Designing a minibinder for a PTS EIIB domain

The surface that the binder covers is made of loops and short stretches of helix, with nonpolar side chains lying beside serines and a glutamine. It belongs to a PTS EIIB type-3 domain-containing protein from Lachnospiraceae, and the binder is a helical miniprotein of 94 residues. All structures and binding outcomes here are computed predictions, not experimental measurements.

Target sequence: MKRIVLICMSGLSTNLLVNKMKRTAKERGIEAEICAMSELAFTRYEKPTDVLLLGPQVSFRLEEMKQKLCPAGVRVALIEPENFARMDAEAVLQQAMEA

Starting binder: SRLSRAKKRELRRLLRENPEGFEILEEILAEFEEEDEEFDEEELDVSDEALFNELARYFRHPEFLELMRMMIRLNPEYRRLMKRNVRIMRRVLN

Predicted structure:
Amino acid sequence: MKRIVLICMSGLSTNLLVNKMKRTAKERGIEAEICAMSELAFTRYEKPTDVLLLGPQVSFRLEEMKQKLCPAGVRVALIEPENFARMDAEAVLQQAMEA
Amino acid sequence: SRLSRAKKRELRRLLRENPEGFEILEEILAEFEEEDEEFDEEELDVSDEALFNELARYFRHPEFLELMRMMIRLNPEYRRLMKRNVRIMRRVLN
């Protein structure tokens, strides 16, 4: 089970993407927990996180989050803006599942 | 519009303070005026307040307007929701 958290500006675009990612993971038999939250909510989130994906709107946080979380074993990546814009759930899941 | 009176006031303020954002949104959407306007509104189960909050988010952060432009151009569902958003805004401005 891979635990994937998206940090985006919460809202309509994020909800659409997350819902598509959940459907795609189910269809492909990928065992993943996928949720989105604000950065503030993430500071209080106590579940282990395997992958933190940053939306394009928070790209300026990427290096700080890597430095903070990579020592704890969290892979931090930026969702490519075109993949976010298309809501390309397969591409975003591939970014999250990258070996 | 199902927006509260307070939200309508906030929307008017946002539009007044960010006229460039609304103009850009209308320009992008004008490229798609010839699209089939008939869609099943039940497939777009999104409240007027959620549409307002999405718009306000981008108007408060103009550096994200290029991302909004990309979403409108690349995602027909998002584009339809933003067309609905413009209709709501026009009603509030009248």
């Amino acid at each position: 089970m891979k635990r994937i958290v998206l940090i985006c500006m919460s809202g309509l675009s994020t909800n659409l993407l997350v819902n598509k990612m959940k459907r795609t993971a189910k269809e492909r038999g990928i065992e993943a927990e996928i949720c989105a939250m604000s950065e503030l909510a993430f500071t209080r989130y106590e579940k282990p996180t395997d992958v933190l994906l940053l939306g394009p709107q928070v790209s300026f946080r990427l290096e700080e989050m890597k430095q903070k979380l990579c020592p704890a074993g969290v892979r931090v990546a930026l969702i490519e803006p075109e993949n976010f814009a298309r809501m390309d759930a397969e591409a975003v899941l591939q970014q999250a599942m990258e070996a | 519009s199902r927006l509260s009176r307070a939200k309508k006031r906030e929307l008017r303020r946002l539009l007044r303070e960010n006229p460039e954002g609304f103009e850009i949104l209308e320009e992008i959407l004008a490229e798609f005026e010839e699209e089939d306007e008939e869609f099943d509104e039940e497939e777009l189960d999104v409240s007027d307040e959620a549409l307002f909050n999405e718009l306000a988010r981008y108007f408060r952060h103009p550096e994200f307007l290029e991302l909004m432009r990309m979403m409108i151009r690349l995602n027909p569902e998002y584009r339809r929701l933003m067309k609905r958003n413009v209709r709501i805004m026009r009603r509030v401005l009248n």

Each variant is built from and compared with the reference, the best design so far, which at first is the starting binder.

What does E54L/R57F do in the binder's third helix? It is predicted to destabilize the complex greatly. In the reference, E54 hydrogen-bonds to target S13 and the L12 backbone, while R57 lies against target M9 and bonds to the S10 backbone. Neither new side chain can form such bonds, a plausible cost, but the variant has no reliable pose and the two effects cannot be separated.

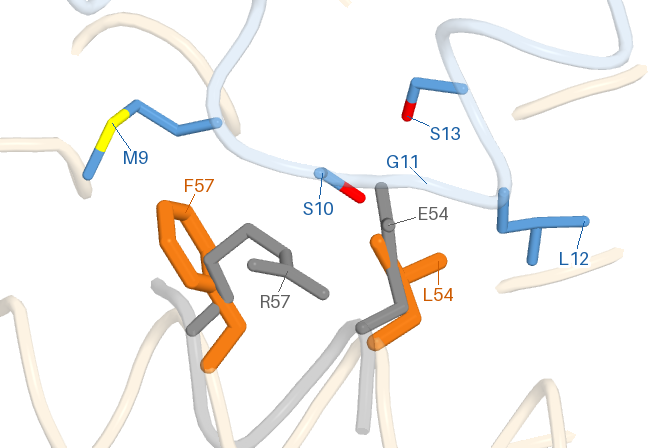
E54L/R57F is shown with old side chains in gray, new ones in orange, and target M9, S10, G11, L12 and S13 in blue. Here and below, any dashes link polar atoms that lie close in one sampled model; the text goes by what most predictions agree on, which may be fewer bonds.

How does E41D, in a binder loop, fare? Predicted stability is essentially unchanged, and the reference stays. The side chain shortens but keeps its charge, and neither version makes lasting contact with the target.

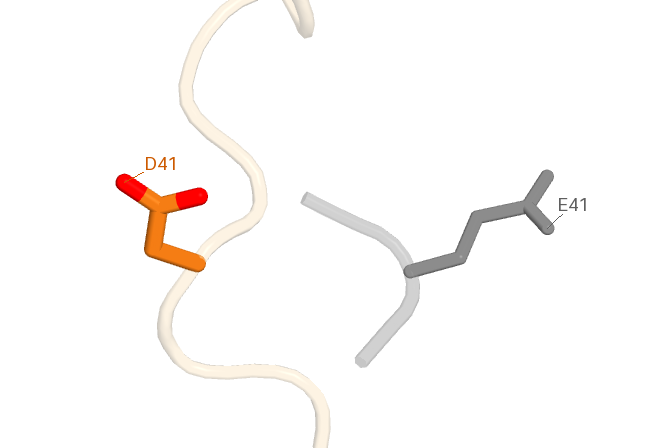
E41D is shown with the old binder laid onto the new pose and no target residue near enough to draw.

What follows from M70I/Y78F, in helices 4 and 5? A large destabilization is predicted, with no dependable placement of the binder. M70 normally rests on target P81, E82 and A85, and Y78 grazes target S13 and M87. Branched isoleucine may fit less well than flexible methionine, or the tyrosine hydroxyl may be missed.

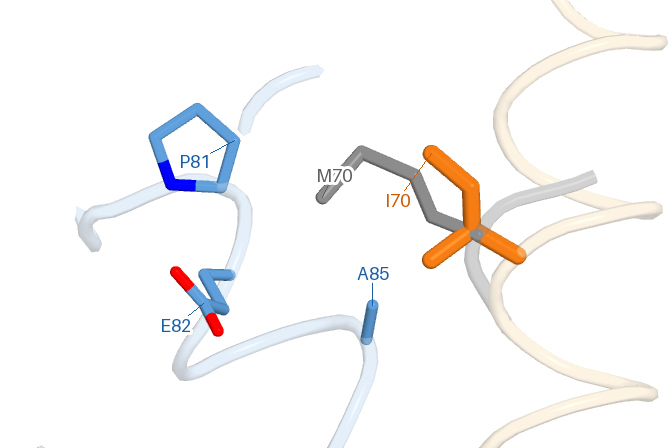
M70I is shown with target P81, E82 and A85.

What about K8R/L15A/F32E/L81A? The set is predicted to destabilize the complex. Of these binder residues only L81, in helix 5, steadily touches the target, at L12. Alanine would cover that leucine less well, but the pose is uncertain, and the helix 1 and loop changes might instead disturb the binder's fold.

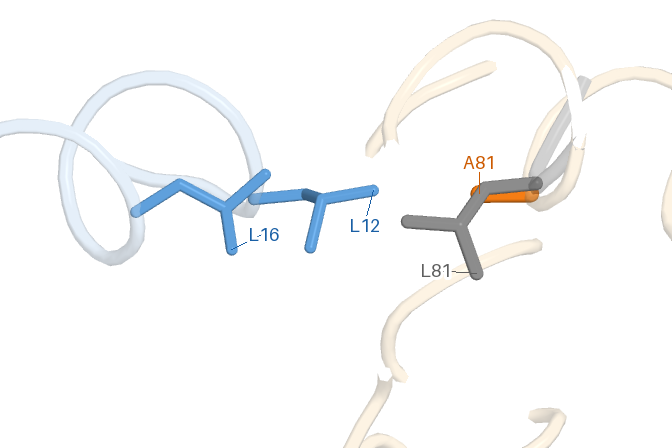
L81A appears beside target L12 and L16.

How does the complex respond to E54Q/R57Q/Y58L/N75L? It is predicted to be far less stable, and no clear pose emerges. Glutamine removes the charges at binder positions 54 and 57, leucine cannot repeat Y58's hydrogen bond to target Q57, and a polar loop residue near target A85, R86 and M87 turns nonpolar. Any of these could contribute.

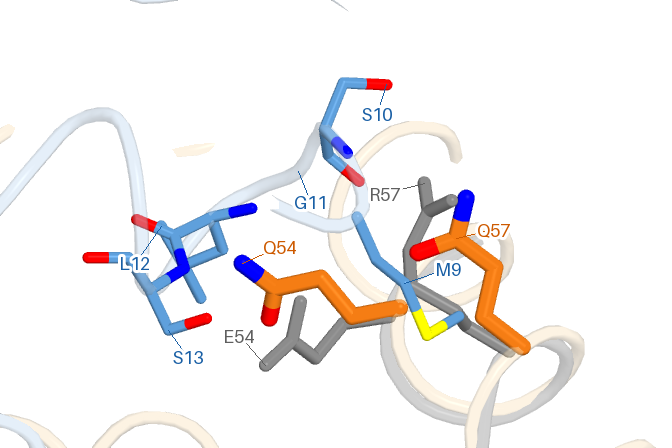
E54Q/R57Q is laid onto the earlier pose beside target M9, S10, G11, L12 and S13.

What does Y78S do alone? It is predicted to destabilize the complex. The tyrosine only brushes target S13 and M87, and the variant cannot be placed reliably, so contacts explain little. The ring may help support the binder's surface.

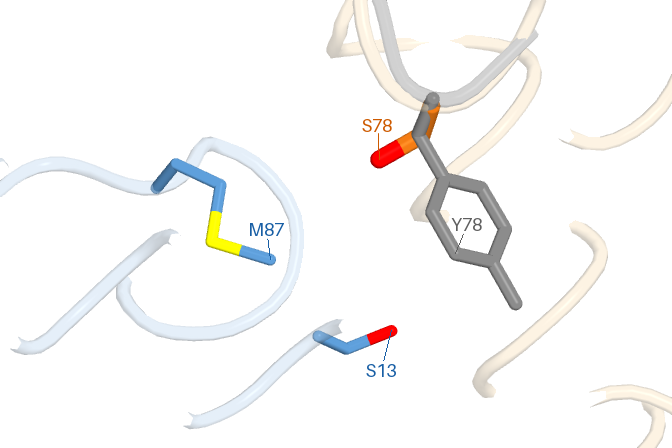
Y78S is shown with target S13 and M87.

What is the effect of R57E/F64L? The pair is predicted to destabilize the complex severely. It reverses a charge beside target M9 and replaces the helix 4 ring that lies against target M9 and Q57. With no trustworthy pose, neither change can be singled out.

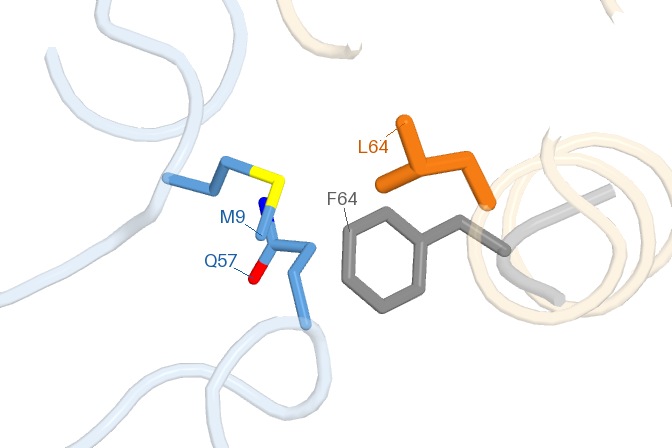
F64L appears with target M9 and Q57.

How does M71L/Y78T fare? The prediction is a much less stable complex, with the binder's position unresolved. M71 fits against target S13, F84 and A85, where branched leucine may be the wrong shape. Losing Y78 was already costly alone, however, so the leucine's share is unknown.

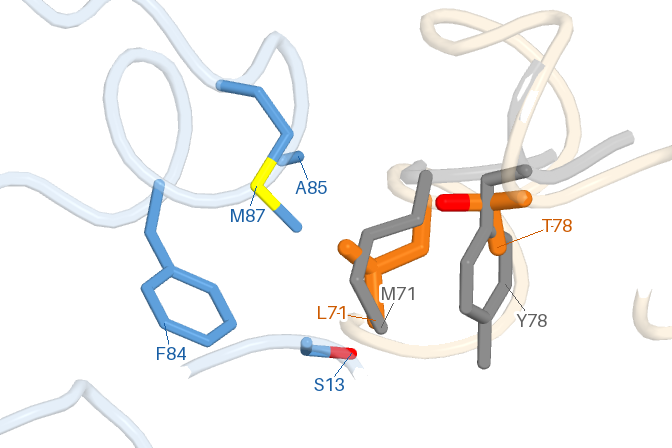
M71L/Y78T is shown with target S13, F84, A85 and M87.

What happens with F22Y/R57E? This variant is predicted to stabilize the complex and becomes the reference. Binder position 22, in helix 2, has no steady target contact either way. E57 still lies against target M9 but gives up arginine's bond to the S10 backbone, so that bond appears dispensable. The contacts do not explain the gain, though the result casts suspicion on F64L in the earlier pairing.

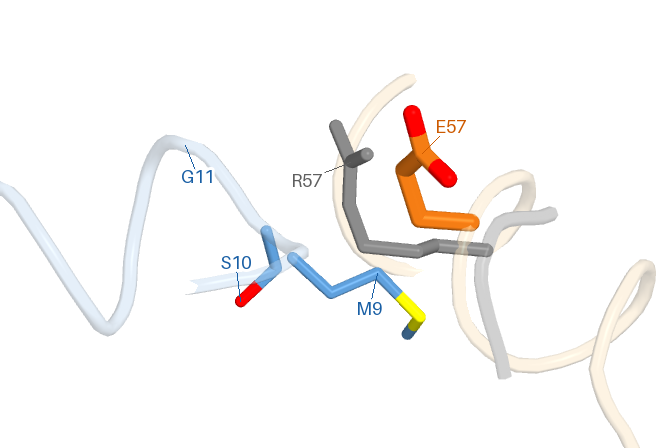
R57E is shown with target M9, S10 and G11.

What does A50Y do in helix 3? It is predicted to destabilize the complex and is dropped. Alanine scarcely reaches target L12, whereas tyrosine presses on G11 and L12 and hydrogen-bonds to the target's G11 backbone and N15. Binder Y78 also gains contact with L12. The added contacts do not account for the loss; perhaps accommodating the ring costs more than they return.

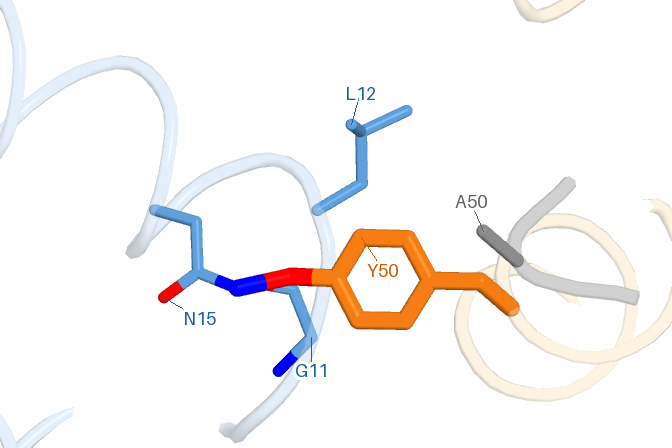
A50Y appears beside target G11, L12 and N15.

And F64A? Stabilization is predicted, and the change is carried forward. Alanine still touches target M9 and Q57, while target S13 gains packing from binder E54 and a hydrogen bond from binder Y58. Removing the ring may let helix 3 settle closer, in a way that the bulkier leucine might not allow.

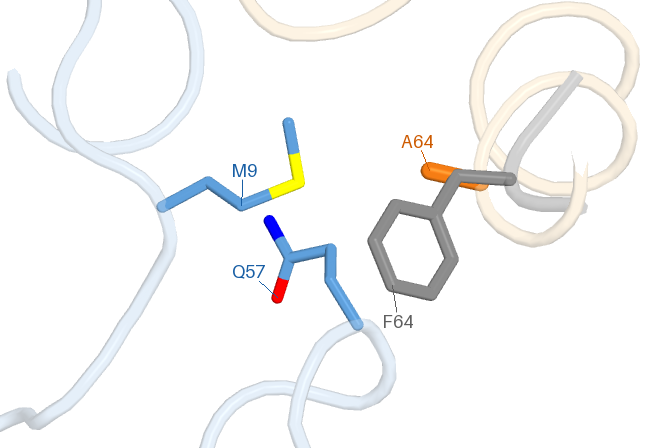
F64A is shown with target M9 and Q57.

What comes of E54L/M70V/N75I/E77W? Together they are predicted to destabilize the complex strongly, leaving no credible pose. The new side chains cannot make E54's hydrogen bonds to target L12 and S13 or E77's salt bridge to target K20. Valine also has less reach toward target P81, E82 and A85, and binder position 75 loses its amide. The blame cannot be divided, but replacing E54 again accompanies a large loss.

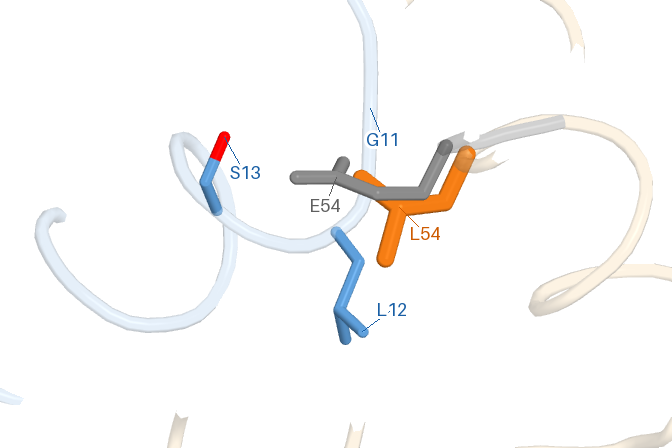
E54L is laid onto the earlier pose beside target G11, L12 and S13.

How does I28E/L55V/E66D/E77L compare? It is predicted to stabilize the complex, and all four changes enter the reference. The first three make no steady target contact before or after. E77L trades the salt bridge with target K20 for a faint touch on L16. Elsewhere, binder Y58 gains packing on target Q57 and binder N75 bonds to the target A85 backbone, while Y78 loses its packing on S13. A small repositioning may be responsible, but no single change can be credited.

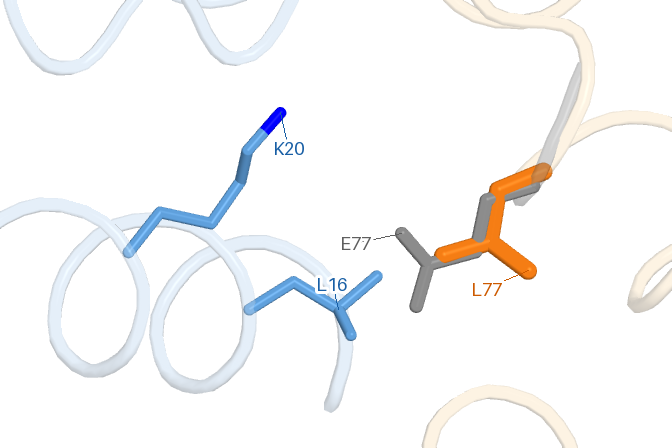
E77L is shown with target L16 and K20.

What does M71K do in helix 4? The complex is predicted to become less stable. Lysine keeps methionine's contacts with target F84 and A85 and hydrogen-bonds to S13. However, binder E54 stops packing on S13, and binder Y58 loses its bonds to target S13 and Q57. A charge at this largely nonpolar spot seems to upset the neighboring polar network.

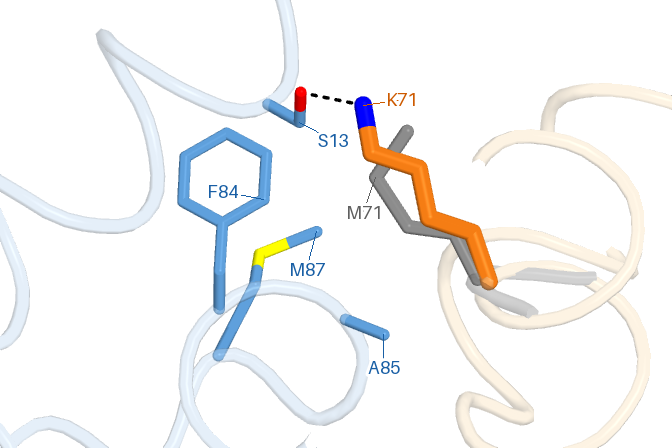
M71K appears with target S13, F84, A85 and M87.

How does N85M, in the binder's fifth helix, fare? It is predicted to stabilize the complex and is kept. Neither side chain steadily touches the target, so contacts offer no explanation. Methionine suits helices better than asparagine does and may steady the binder itself.

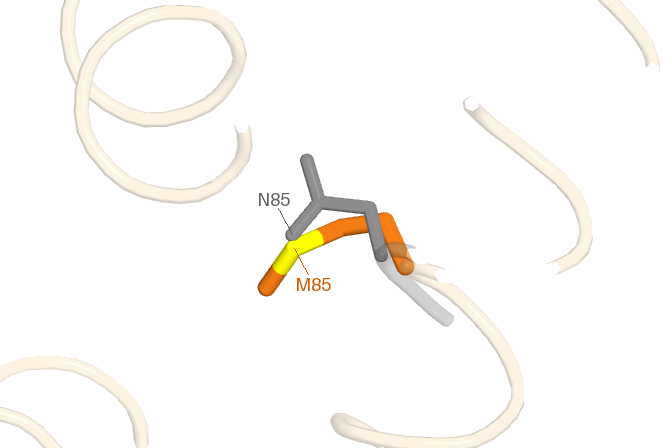
N85M is shown with no target residue close enough to draw.

What results from Y58N/L74D? A sharp destabilization is predicted, without a reliable pose. Y58 lies against target M9 and Q57 and bonds to S13 and Q57, a span that asparagine probably cannot cover. L74 rests on target E82 and R86, where aspartate would offer less nonpolar surface and might repel E82. Either change could be responsible.

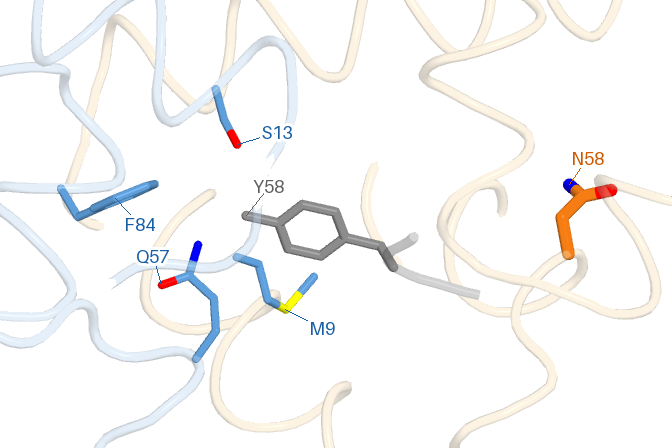
Y58N is laid onto the earlier pose beside target M9, S13, Q57 and F84.

The best design carries F22Y/I28E/L55V/R57E/F64A/E66D/E77L/N85M and is predicted to form a far more stable complex than the starting binder.

Final binder: SRLSRAKKRELRRLLRENPEGYEILEEELAEFEEEDEEFDEEELDVSDEALFNEVAEYFRHPEALDLMRMMIRLNPLYRRLMKRMVRIMRRVLN

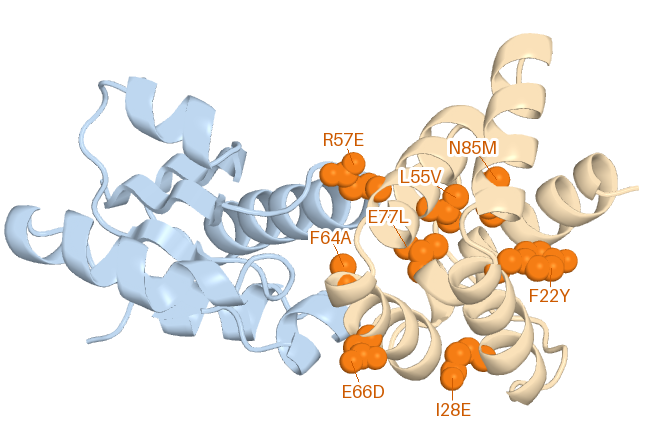
The final complex has the target in pale blue, the binder in pale orange, and side chains that differ from the start as orange spheres.

Against this target, the predictions favor polar anchors on binder helix 3 and nonpolar packing from helix 4. Glutamate at 54 bonds to target L12 and S13, and tyrosine at 58 links target S13 and Q57. Binder L67 covers target P56, Q57 and F84, while M70, M71 and L74 lie along the target helix from P81 to R86. In the binder's loops, V46 meets target L12 and N75 bonds to the target A85 backbone. Several of these roles rest on modelled contacts or grouped changes alone.

Beside target M9, the predictions favor a small residue at binder position 64 and accept glutamate at 57. They also favor keeping binder Y78 and placing methionine at 85, and they do not require the salt bridge to target K20. They disfavor tyrosine at 50, lysine at 71, and the combinations that replace E54, Y58 or the helix 4 methionines.